# Nanobody variants against a bacterial MoaD/ThiS family protein

Target, a MoaD/ThiS family protein from bacteria: MRVTVELTYDMSKDLGVDSLEMEGVQTVADLIDKAKAQIGPGFEHHTRLAAIAVNGVLINYQRGMKTKLADGDIVAFVKASAGG

Starting nanobody, numbered sequentially along the chain: DVQLVESGGGLVQAGGSLRLSCAASGFTFSDFNMYWGRQAPGKGREWVSGISADGDLMAYASSVKGRFTISRDNAKNTLYLQMNNLKPEDTALYYCAKPRDPTVFMRNVDGLKYWGQGTQVTVSS

The predicted pose of the binder on its target:
């Protein structure tokens, strides 16, 4: 099972890529934990400032960090809006 | 001493495929993220792809995404690059690279301290 991770502008500047591919993850929480372990605390910092969507739907409207992932899913980090 | 030895390059027609290998020694291969880079004649080094130490996180330059697949076999201390649908602009010396720090996963070639000698890939039209 493979998922695509789309990054914010700030994340992509720091990592030097626009997206990542990941395997071995079952939920959004798994994805965050594995990415943090592989990339380091700079990644975790960015994830705390971003909203997360799976296939265009924010995880807040799904099961949050427990949202399950399937093959071919797109997990996008988007800059959290301050509401104007 | 760190040694990285690339192989698998050659001459291929556009649309063809090649599989590159990089044999690693002199360090604990499974502790490090690993990368492929390339250098075309008269140009600077270009980052191509990276893979995390456990093999579960991969990144690609936009010019190769969907055509190239990076992988590793930590039991054999070997890094791979499967190149499909090759184009003349893929012509370059391809080399694997090891970062200084095992925990940094970055596209930046300036942080890559060790490079192999490279293997030539030539794609004819």
């Amino acid at each position: 099972m493979r998922v695509t991770v789309e990054l914010t502008y700030d994340m992509s500047k720091d990592l030097g890529v626009d997206s990542l591919e990941m395997e071995g993850v079952q939920t959004v929480a798994d994805l965050i934990d594995k990415a943090k372990a592989q990339i380091g605390p700079g990644f975790e910092h960015h994830t705390r400032l971003a909203a997360i969507a799976v296939n265009g739907v924010l995880i807040n409207y799904q099961r949050g960090m427990k949202t399950k992932l399937a093959d071919g899913d797109i997990v996008a980090f988007v800059k959290a809006s301050a509401g104007g | 001493d760190v040694q990285l030895v690339e192989s698998g390059g050659g001459l291929v027609q556009a649309g063809g495929s090649l599989r590159l290998s990089c044999a690693a020694s002199g360090f604990t291969f499974s502790d490090f993220n690993m990368y492929w880079g390339r250098q075309a004649p008269g140009k600077g080094r270009e980052w191509v792809s990276g893979i995390s130490a456990d093999g579960d996180l991969m990144a690609y330059a936009s010019s190769v995404k969907g055509r190239f697949t990076i992988s590793r076999d930590n039991a054999k201390n070997t890094l791979y690059l499967q190149m499909n649908n090759l184009k003349p602009e893929d012509t370059a010396l391809y080399y694997c690279a090891k970062p200084r720090d095992p925990t940094v996963f970055m596209r930046n070639v300036d942080g890559l301290k060790y490079w192999g000698q490279g293997t030539q890939v030539t794609v004819s039209s």

All structures and effects on binding described here came from computation, not from experiment.

## Trial 1: A59F

The A59F change, in CDR2, was predicted to impair binding compared with the starting nanobody. Ala59 had rested against target Val17, whereas the phenylalanine variant could not be placed reliably on the target. A ring may be too bulky for a space that suited a methyl group, though there were no new contacts to confirm this. The starting nanobody remained the template, the design on which the next change was made.

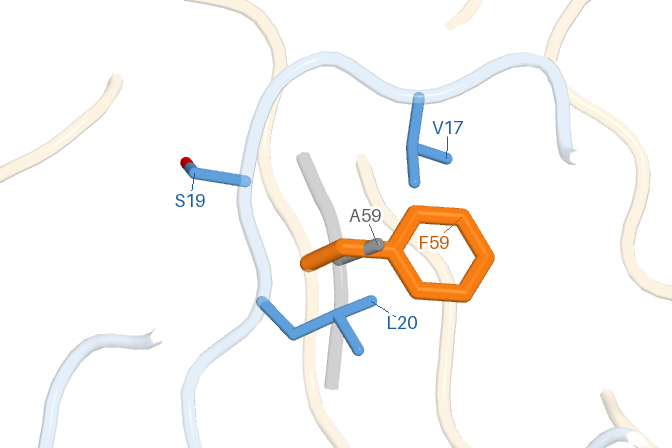
A59F near target Val17, Ser19 and Leu20, with the old side chain in gray, the new one in orange and target residues in blue. These views use one predicted model apiece and draw its polar contacts as dashes; the text goes by what most predictions agree on, which may be fewer bonds.

## Trial 2: S52Y and R107Q

Combining S52Y in CDR2 with R107Q in CDR3 left predicted binding about the same. Ser52 had formed a hydrogen bond with target Gln38, and Tyr52 lost that bond while lying against Gln38 and Ile39. Arg107 had touched target Leu15, Gly16 and Val17 and hydrogen-bonded to the Gly16 backbone. Gln107 stayed against Leu15 and Gly16 but bonded to the backbone of target Asp14 instead. The changes may each have been neutral or may have cancelled out, and neither was kept.

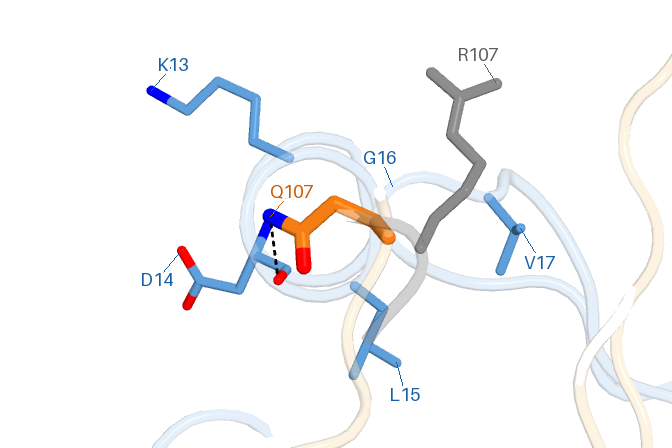
R107Q beside the target stretch from Lys13 to Val17.

## Trial 3: D56M

With D56M in CDR2, the modelled interaction was essentially unchanged. Asp56 had formed a salt bridge with target Lys34 but also sat close to the like charge of target Glu23. Methionine removed both the attraction and the repulsion, which may have offset each other, and preserved the backbone hydrogen bond with Glu23. Binder Lys65 also settled against target Ser19. The template kept Asp56.

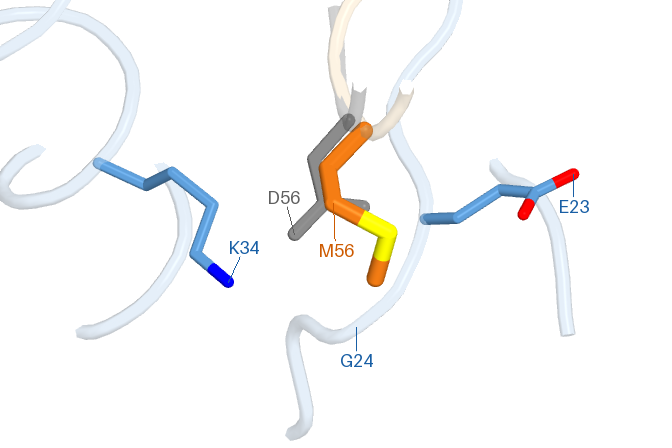
D56M with target Glu23, Gly24 and Lys34.

## Trial 4: S52N and L57Q

The variant carrying S52N and L57Q, both in CDR2, was predicted to bind far worse. In the template, Ser52 hydrogen-bonded to target Gln38, and Leu57 nestled among target Leu20, Met22, Gln38 and Ile39, where a strand lies beside a helix. No dependable bound arrangement emerged for the variant. Placing a polar amide in this largely nonpolar patch was a plausible cause, but its effect could not be separated from that of S52N. Both changes were dropped.

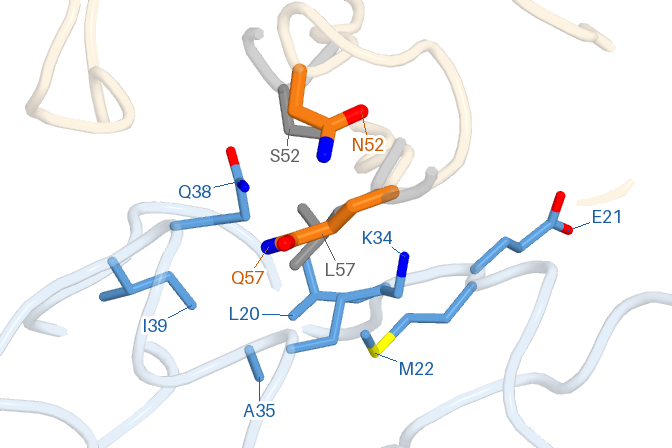
L57Q and S52N with target residues including Leu20, Met22, Gln38 and Ile39.

## Trial 5: V104Y

Predicted binding became much stronger with V104Y in CDR3. Val104 had made no lasting contact with the target, while Tyr104 lay across target Gln38, Ile39, Gly40 and Pro41. The neighbouring binder residue, Phe105, also gained a backbone-to-backbone hydrogen bond with Gln38. Glycine leaves the main chain exposed and proline offers a nonpolar ring, so this surface probably suited a broad aromatic side chain, which may in turn have steadied the loop. The variant became the template.

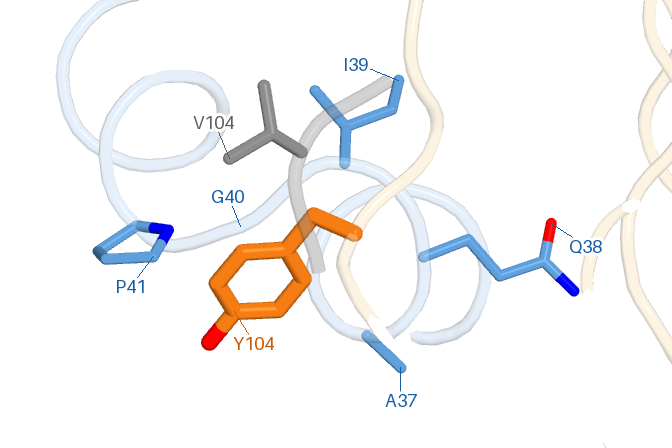
V104Y beside target Ala37, Gln38, Ile39, Gly40 and Pro41.

## Trial 6: D56K and F105E

Together, D56K in CDR2 and F105E in CDR3 made the modelled interaction much weaker. Lys56 kept the backbone bond with target Glu23 but lost the salt bridge to target Lys34. Glu105 touched target Ile39 and lacked the backbone bond that Phe105 had made with Gln38.

The rest of the interface shifted too. Binder Tyr104 lost target Ile39, and binder Leu57 exchanged target Leu20 for Ala35. In the framework, Lys65 lost its hydrogen bond to target Ser19, while Tyr60 gained backbone bonds with target Asp18 and Ser19. A carboxylate beside nonpolar Ile39 may have unsettled CDR3, although neither change was tested alone. The template stayed as it was.

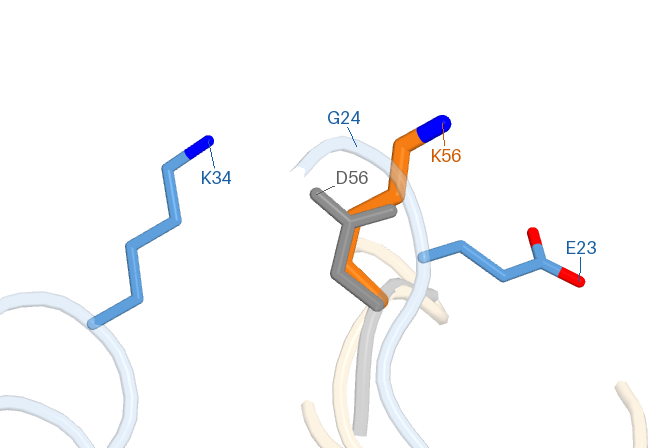
D56K with target Glu23, Gly24 and Lys34.

## Trial 7: L57N

On its own, the CDR2 change L57N was predicted to impair binding severely. Leu57 had contacted target Leu20, Met22, Gln38 and Ile39, and with asparagine there the nanobody had no convincing position on the target. Asparagine is close to leucine in size but polar, so the patch probably needed a hydrophobic partner. That reading also fitted the glutamine in trial 4. Leu57 was retained.

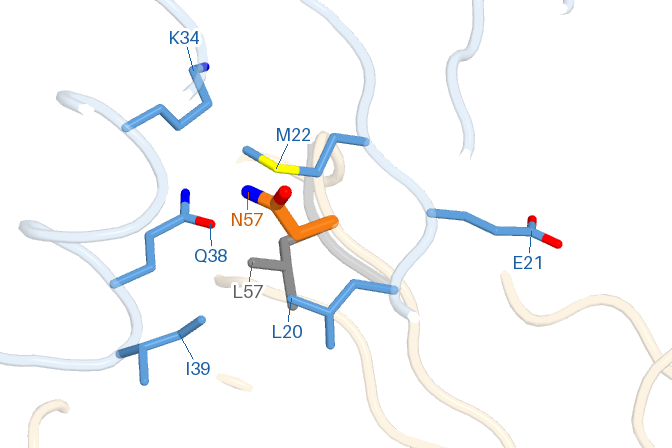
L57N, with the variant laid onto the template's pose, near target residues including Leu20, Met22, Gln38 and Ile39.

## Trial 8: M106T and G111D

With M106T and G111D, both in CDR3, the nanobody was predicted to bind better. Neither position touched the target consistently before or after, so the contacts did not explain the gain. An effect on the shape of the loop was possible, but the share of each change was unknown. Both joined Tyr104 in the template.

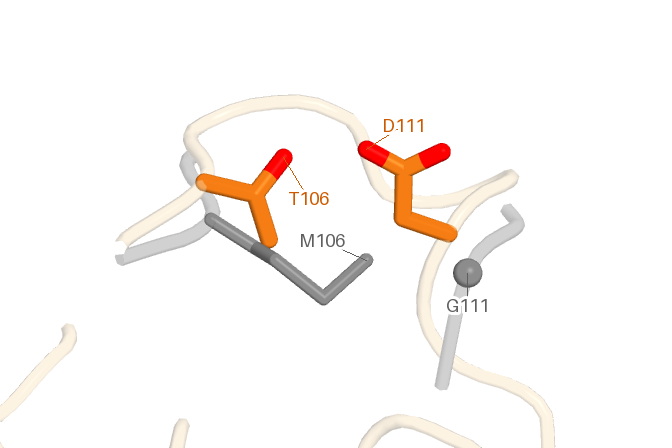
M106T and G111D, with no target residue close enough to be drawn.

## Trial 9: Y104G and R107H

Predicted binding was weaker when CDR3 carried Y104G and R107H. Tyr104 had covered target Ile39, Gly40 and Pro41, whereas Gly104 only grazed Gln38 and Ile39. His107 kept the arginine's contacts with target Leu15 and Gly16, including the hydrogen bond to the Gly16 backbone, and added a bond to the Leu15 backbone. Binder Lys65 lost a salt bridge that it made with target Asp18 in this template. Removal of the tyrosine ring seemed the likelier cause, though the pairing left that open. Neither change was carried forward.

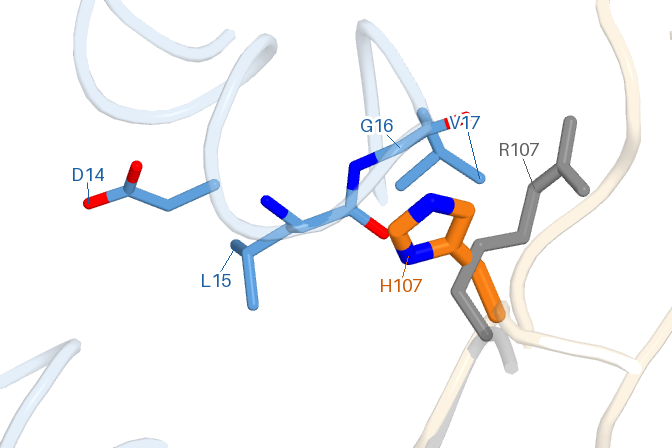
R107H beside target Asp14, Leu15, Gly16 and Val17.

## Trial 10: Y104R

The Y104R change greatly weakened the modelled interaction. Arg104 reached target Gln38 and Gly40 but not Ile39 or Pro41, the nonpolar residues that the tyrosine had covered. Elsewhere, binder Ala59 came away from target Val17, binder Arg107 came away from target Leu15, and the salt bridge from Lys65 to target Asp18 disappeared. A long, flexible, charged side chain apparently could not stand in for the ring, and Tyr104 stayed.

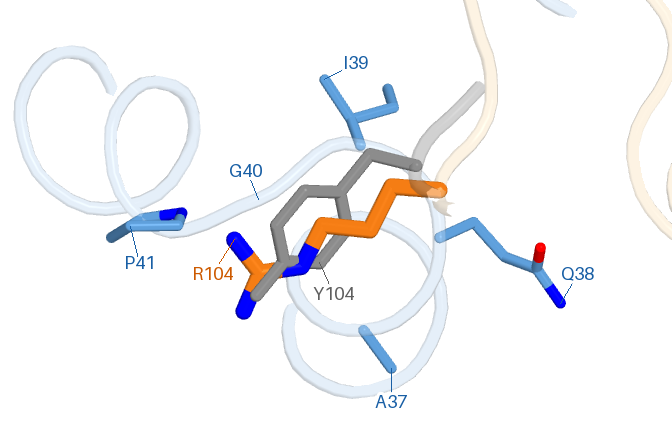
Y104R with the target segment from Ala37 to Pro41.

## Trial 11: Y104S

The Y104S variant was predicted to bind far worse than the template. In place of the tyrosine's contact with target Ile39, Gly40 and Pro41, serine merely brushed Gln38 and Ile39. Binder Lys65 lost its polar bonds to target Asp18 and Ser19 and leaned on Ser19 instead, while binder Tyr60 met target Glu21. Serine has a hydroxyl as tyrosine does, but was probably too short to span this surface. The change was set aside.

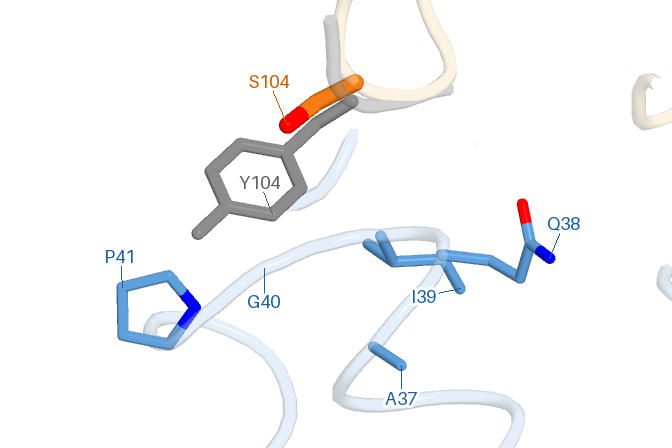
Y104S near target Ala37, Gln38, Ile39, Gly40 and Pro41.

## Trial 12: Y104V

Returning to the starting residue with Y104V made predicted binding much weaker. Val104 touched target Ile39 but fell short of Gly40 and Pro41. Hydrophobic character alone therefore seemed insufficient, and the tyrosine still mattered with Thr106 and Asp111 in the binder loop. The template was left unchanged.

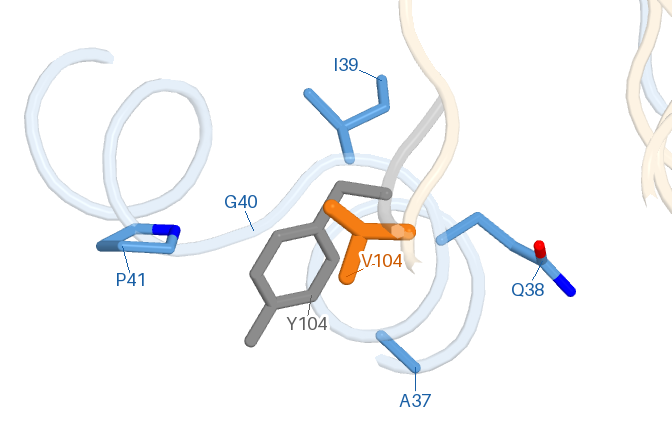
Y104V alongside target residues Ala37 to Pro41.

## Trial 13: R107E

Reversing a CDR3 charge with R107E made little difference to predicted binding. Glu107 lay against target Leu15 and Gly16 as the arginine had, but without the hydrogen bond to the Gly16 backbone. This suggested that neither the bond nor the positive charge gave much net benefit, perhaps because water competes well for exposed polar groups. The change was not adopted.

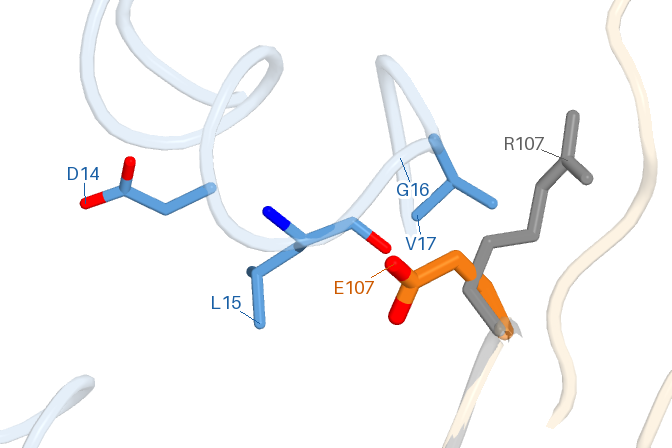
R107E near target Asp14, Leu15, Gly16 and Val17.

## Trial 14: Y104Q

The modelled interaction became far weaker with Y104Q. Glutamine skimmed the target from Lys36 to Pro41 without the firm contact that tyrosine had made with Ile39, Gly40 and Pro41. Binder Lys65 lost its bonds to target Asp18 and Ser19, while binder Tyr60 and Ser62 came against target Glu21 and Asp18, respectively. Glutamine had reach, but presumably lacked the rigid, flat face needed to settle here. The template kept Tyr104.

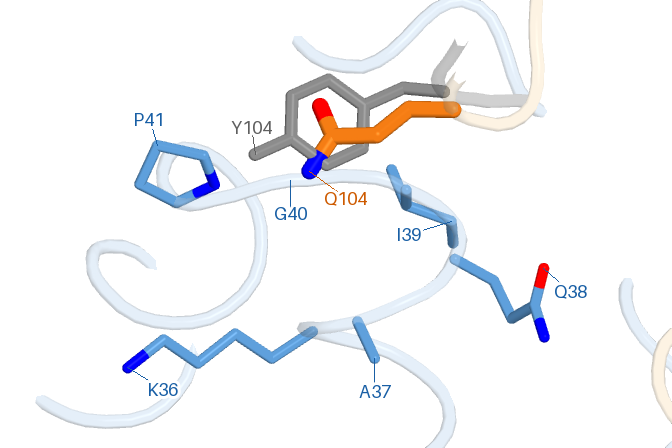
Y104Q with the target segment from Lys36 to Pro41.

## Trial 15: R107F

The R107F change was predicted to improve binding. Arg107 had contacted target Leu15 and Gly16 and bonded to the Gly16 backbone, whereas Phe107 sat among target Leu15, Val17, Leu20 and Ile39. Binder Leu57 and Ala59 gave up their contacts with Leu20 and Val17, respectively. Burying a nonpolar ring in this hydrophobic cluster probably outweighed those losses and the missing hydrogen bond. The variant became the template.

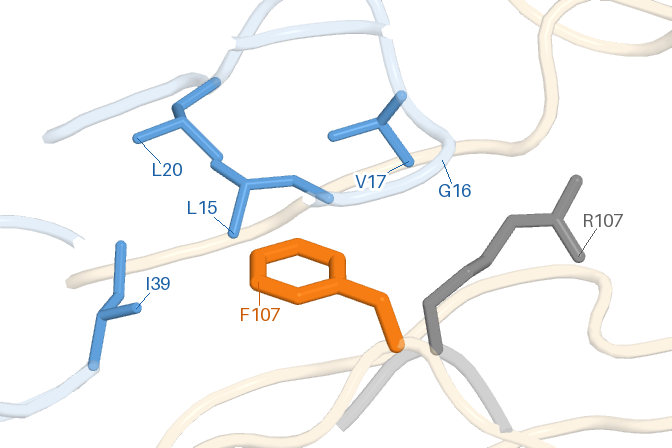
R107F with target Leu15, Gly16, Val17, Leu20 and Ile39.

## Trial 16: F107Y

Adding a hydroxyl to the ring through F107Y weakened predicted binding. Tyr107 still touched target Leu15 and Val17 but no longer reached Leu20 or Ile39. Binder Leu57 regained target Leu20, and binder Ala59 regained target Val17. A hydroxyl is costly to bury without a hydrogen-bonding partner, which may have kept the ring from entering the cluster fully. Phe107 was retained.

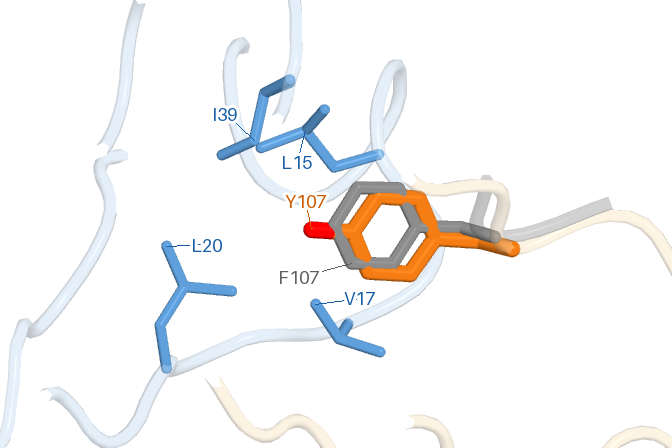
F107Y near target Leu15, Val17, Leu20 and Ile39.

## Trial 17: D56R

With D56R in CDR2, the nanobody was predicted to bind about as well as the template. Arg56 kept the contact and backbone hydrogen bond with target Glu23, while both the salt bridge to target Lys34 and the repulsion from Glu23 were gone. As with methionine in trial 3, the main chain seemed to matter more here than the side chain. The template kept Asp56.

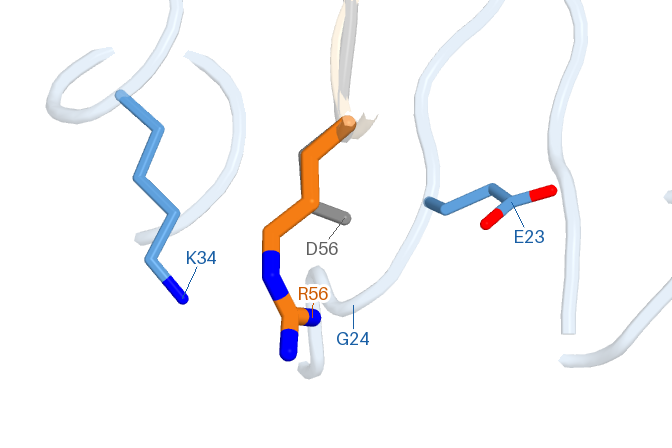
D56R with target Glu23, Gly24 and Lys34.

## The resulting design

The best design of the series was the template from trial 15, which carried V104Y, M106T, R107F and G111D. It was predicted to bind far better than the starting nanobody, and its interface was modelled with confidence.

Its sequence: DVQLVESGGGLVQAGGSLRLSCAASGFTFSDFNMYWGRQAPGKGREWVSGISADGDLMAYASSVKGRFTISRDNAKNTLYLQMNNLKPEDTALYYCAKPRDPTYFTFNVDDLKYWGQGTQVTVSS

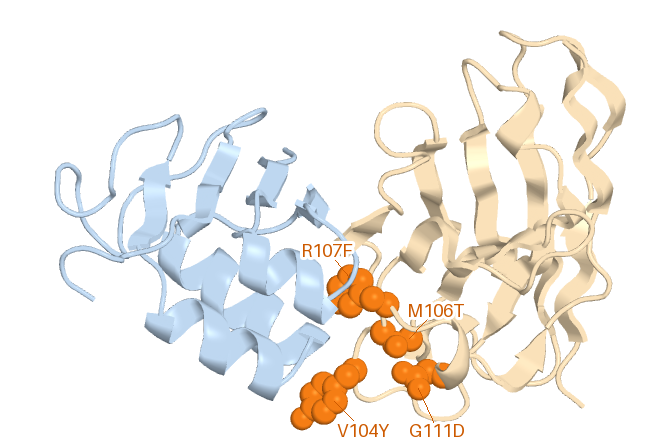
The whole final complex, with the target in pale blue, the binder in pale orange and the side chains that differ from the start as orange spheres.

## What this target wants from a binder

The predictions favored a binder that covered the target's nonpolar surface through positions 57, 104 and 107. At binder position 104 they favored a broad aromatic ring over target Ile39, Gly40 and Pro41, with tyrosine far ahead of valine, serine, glutamine and arginine. At position 107 they favored phenylalanine among target Leu15, Val17, Leu20 and Ile39. At position 57 they favored hydrophobic leucine against target Met22, Gln38 and Ile39.

Backbone hydrogen bonds framed this core, joining binder Asp56, Met58 and Phe105 to target Glu23, Glu21 and Gln38, respectively. From the framework, Trp47 rested on target Val17 and Lys65 bonded to target Ser19. Binder position 56 tolerated methionine or arginine in place of aspartate, and Thr106 and Asp111 were favored as a pair without steady contact with the target.

The changes to avoid, as far as the predictions went, were a polar amide at position 57, a small or flexible replacement for Tyr104, a hydroxyl on the ring at 107 and a bulky ring at 59. Glutamate at 105 was also suspect, although it was only tried alongside another change.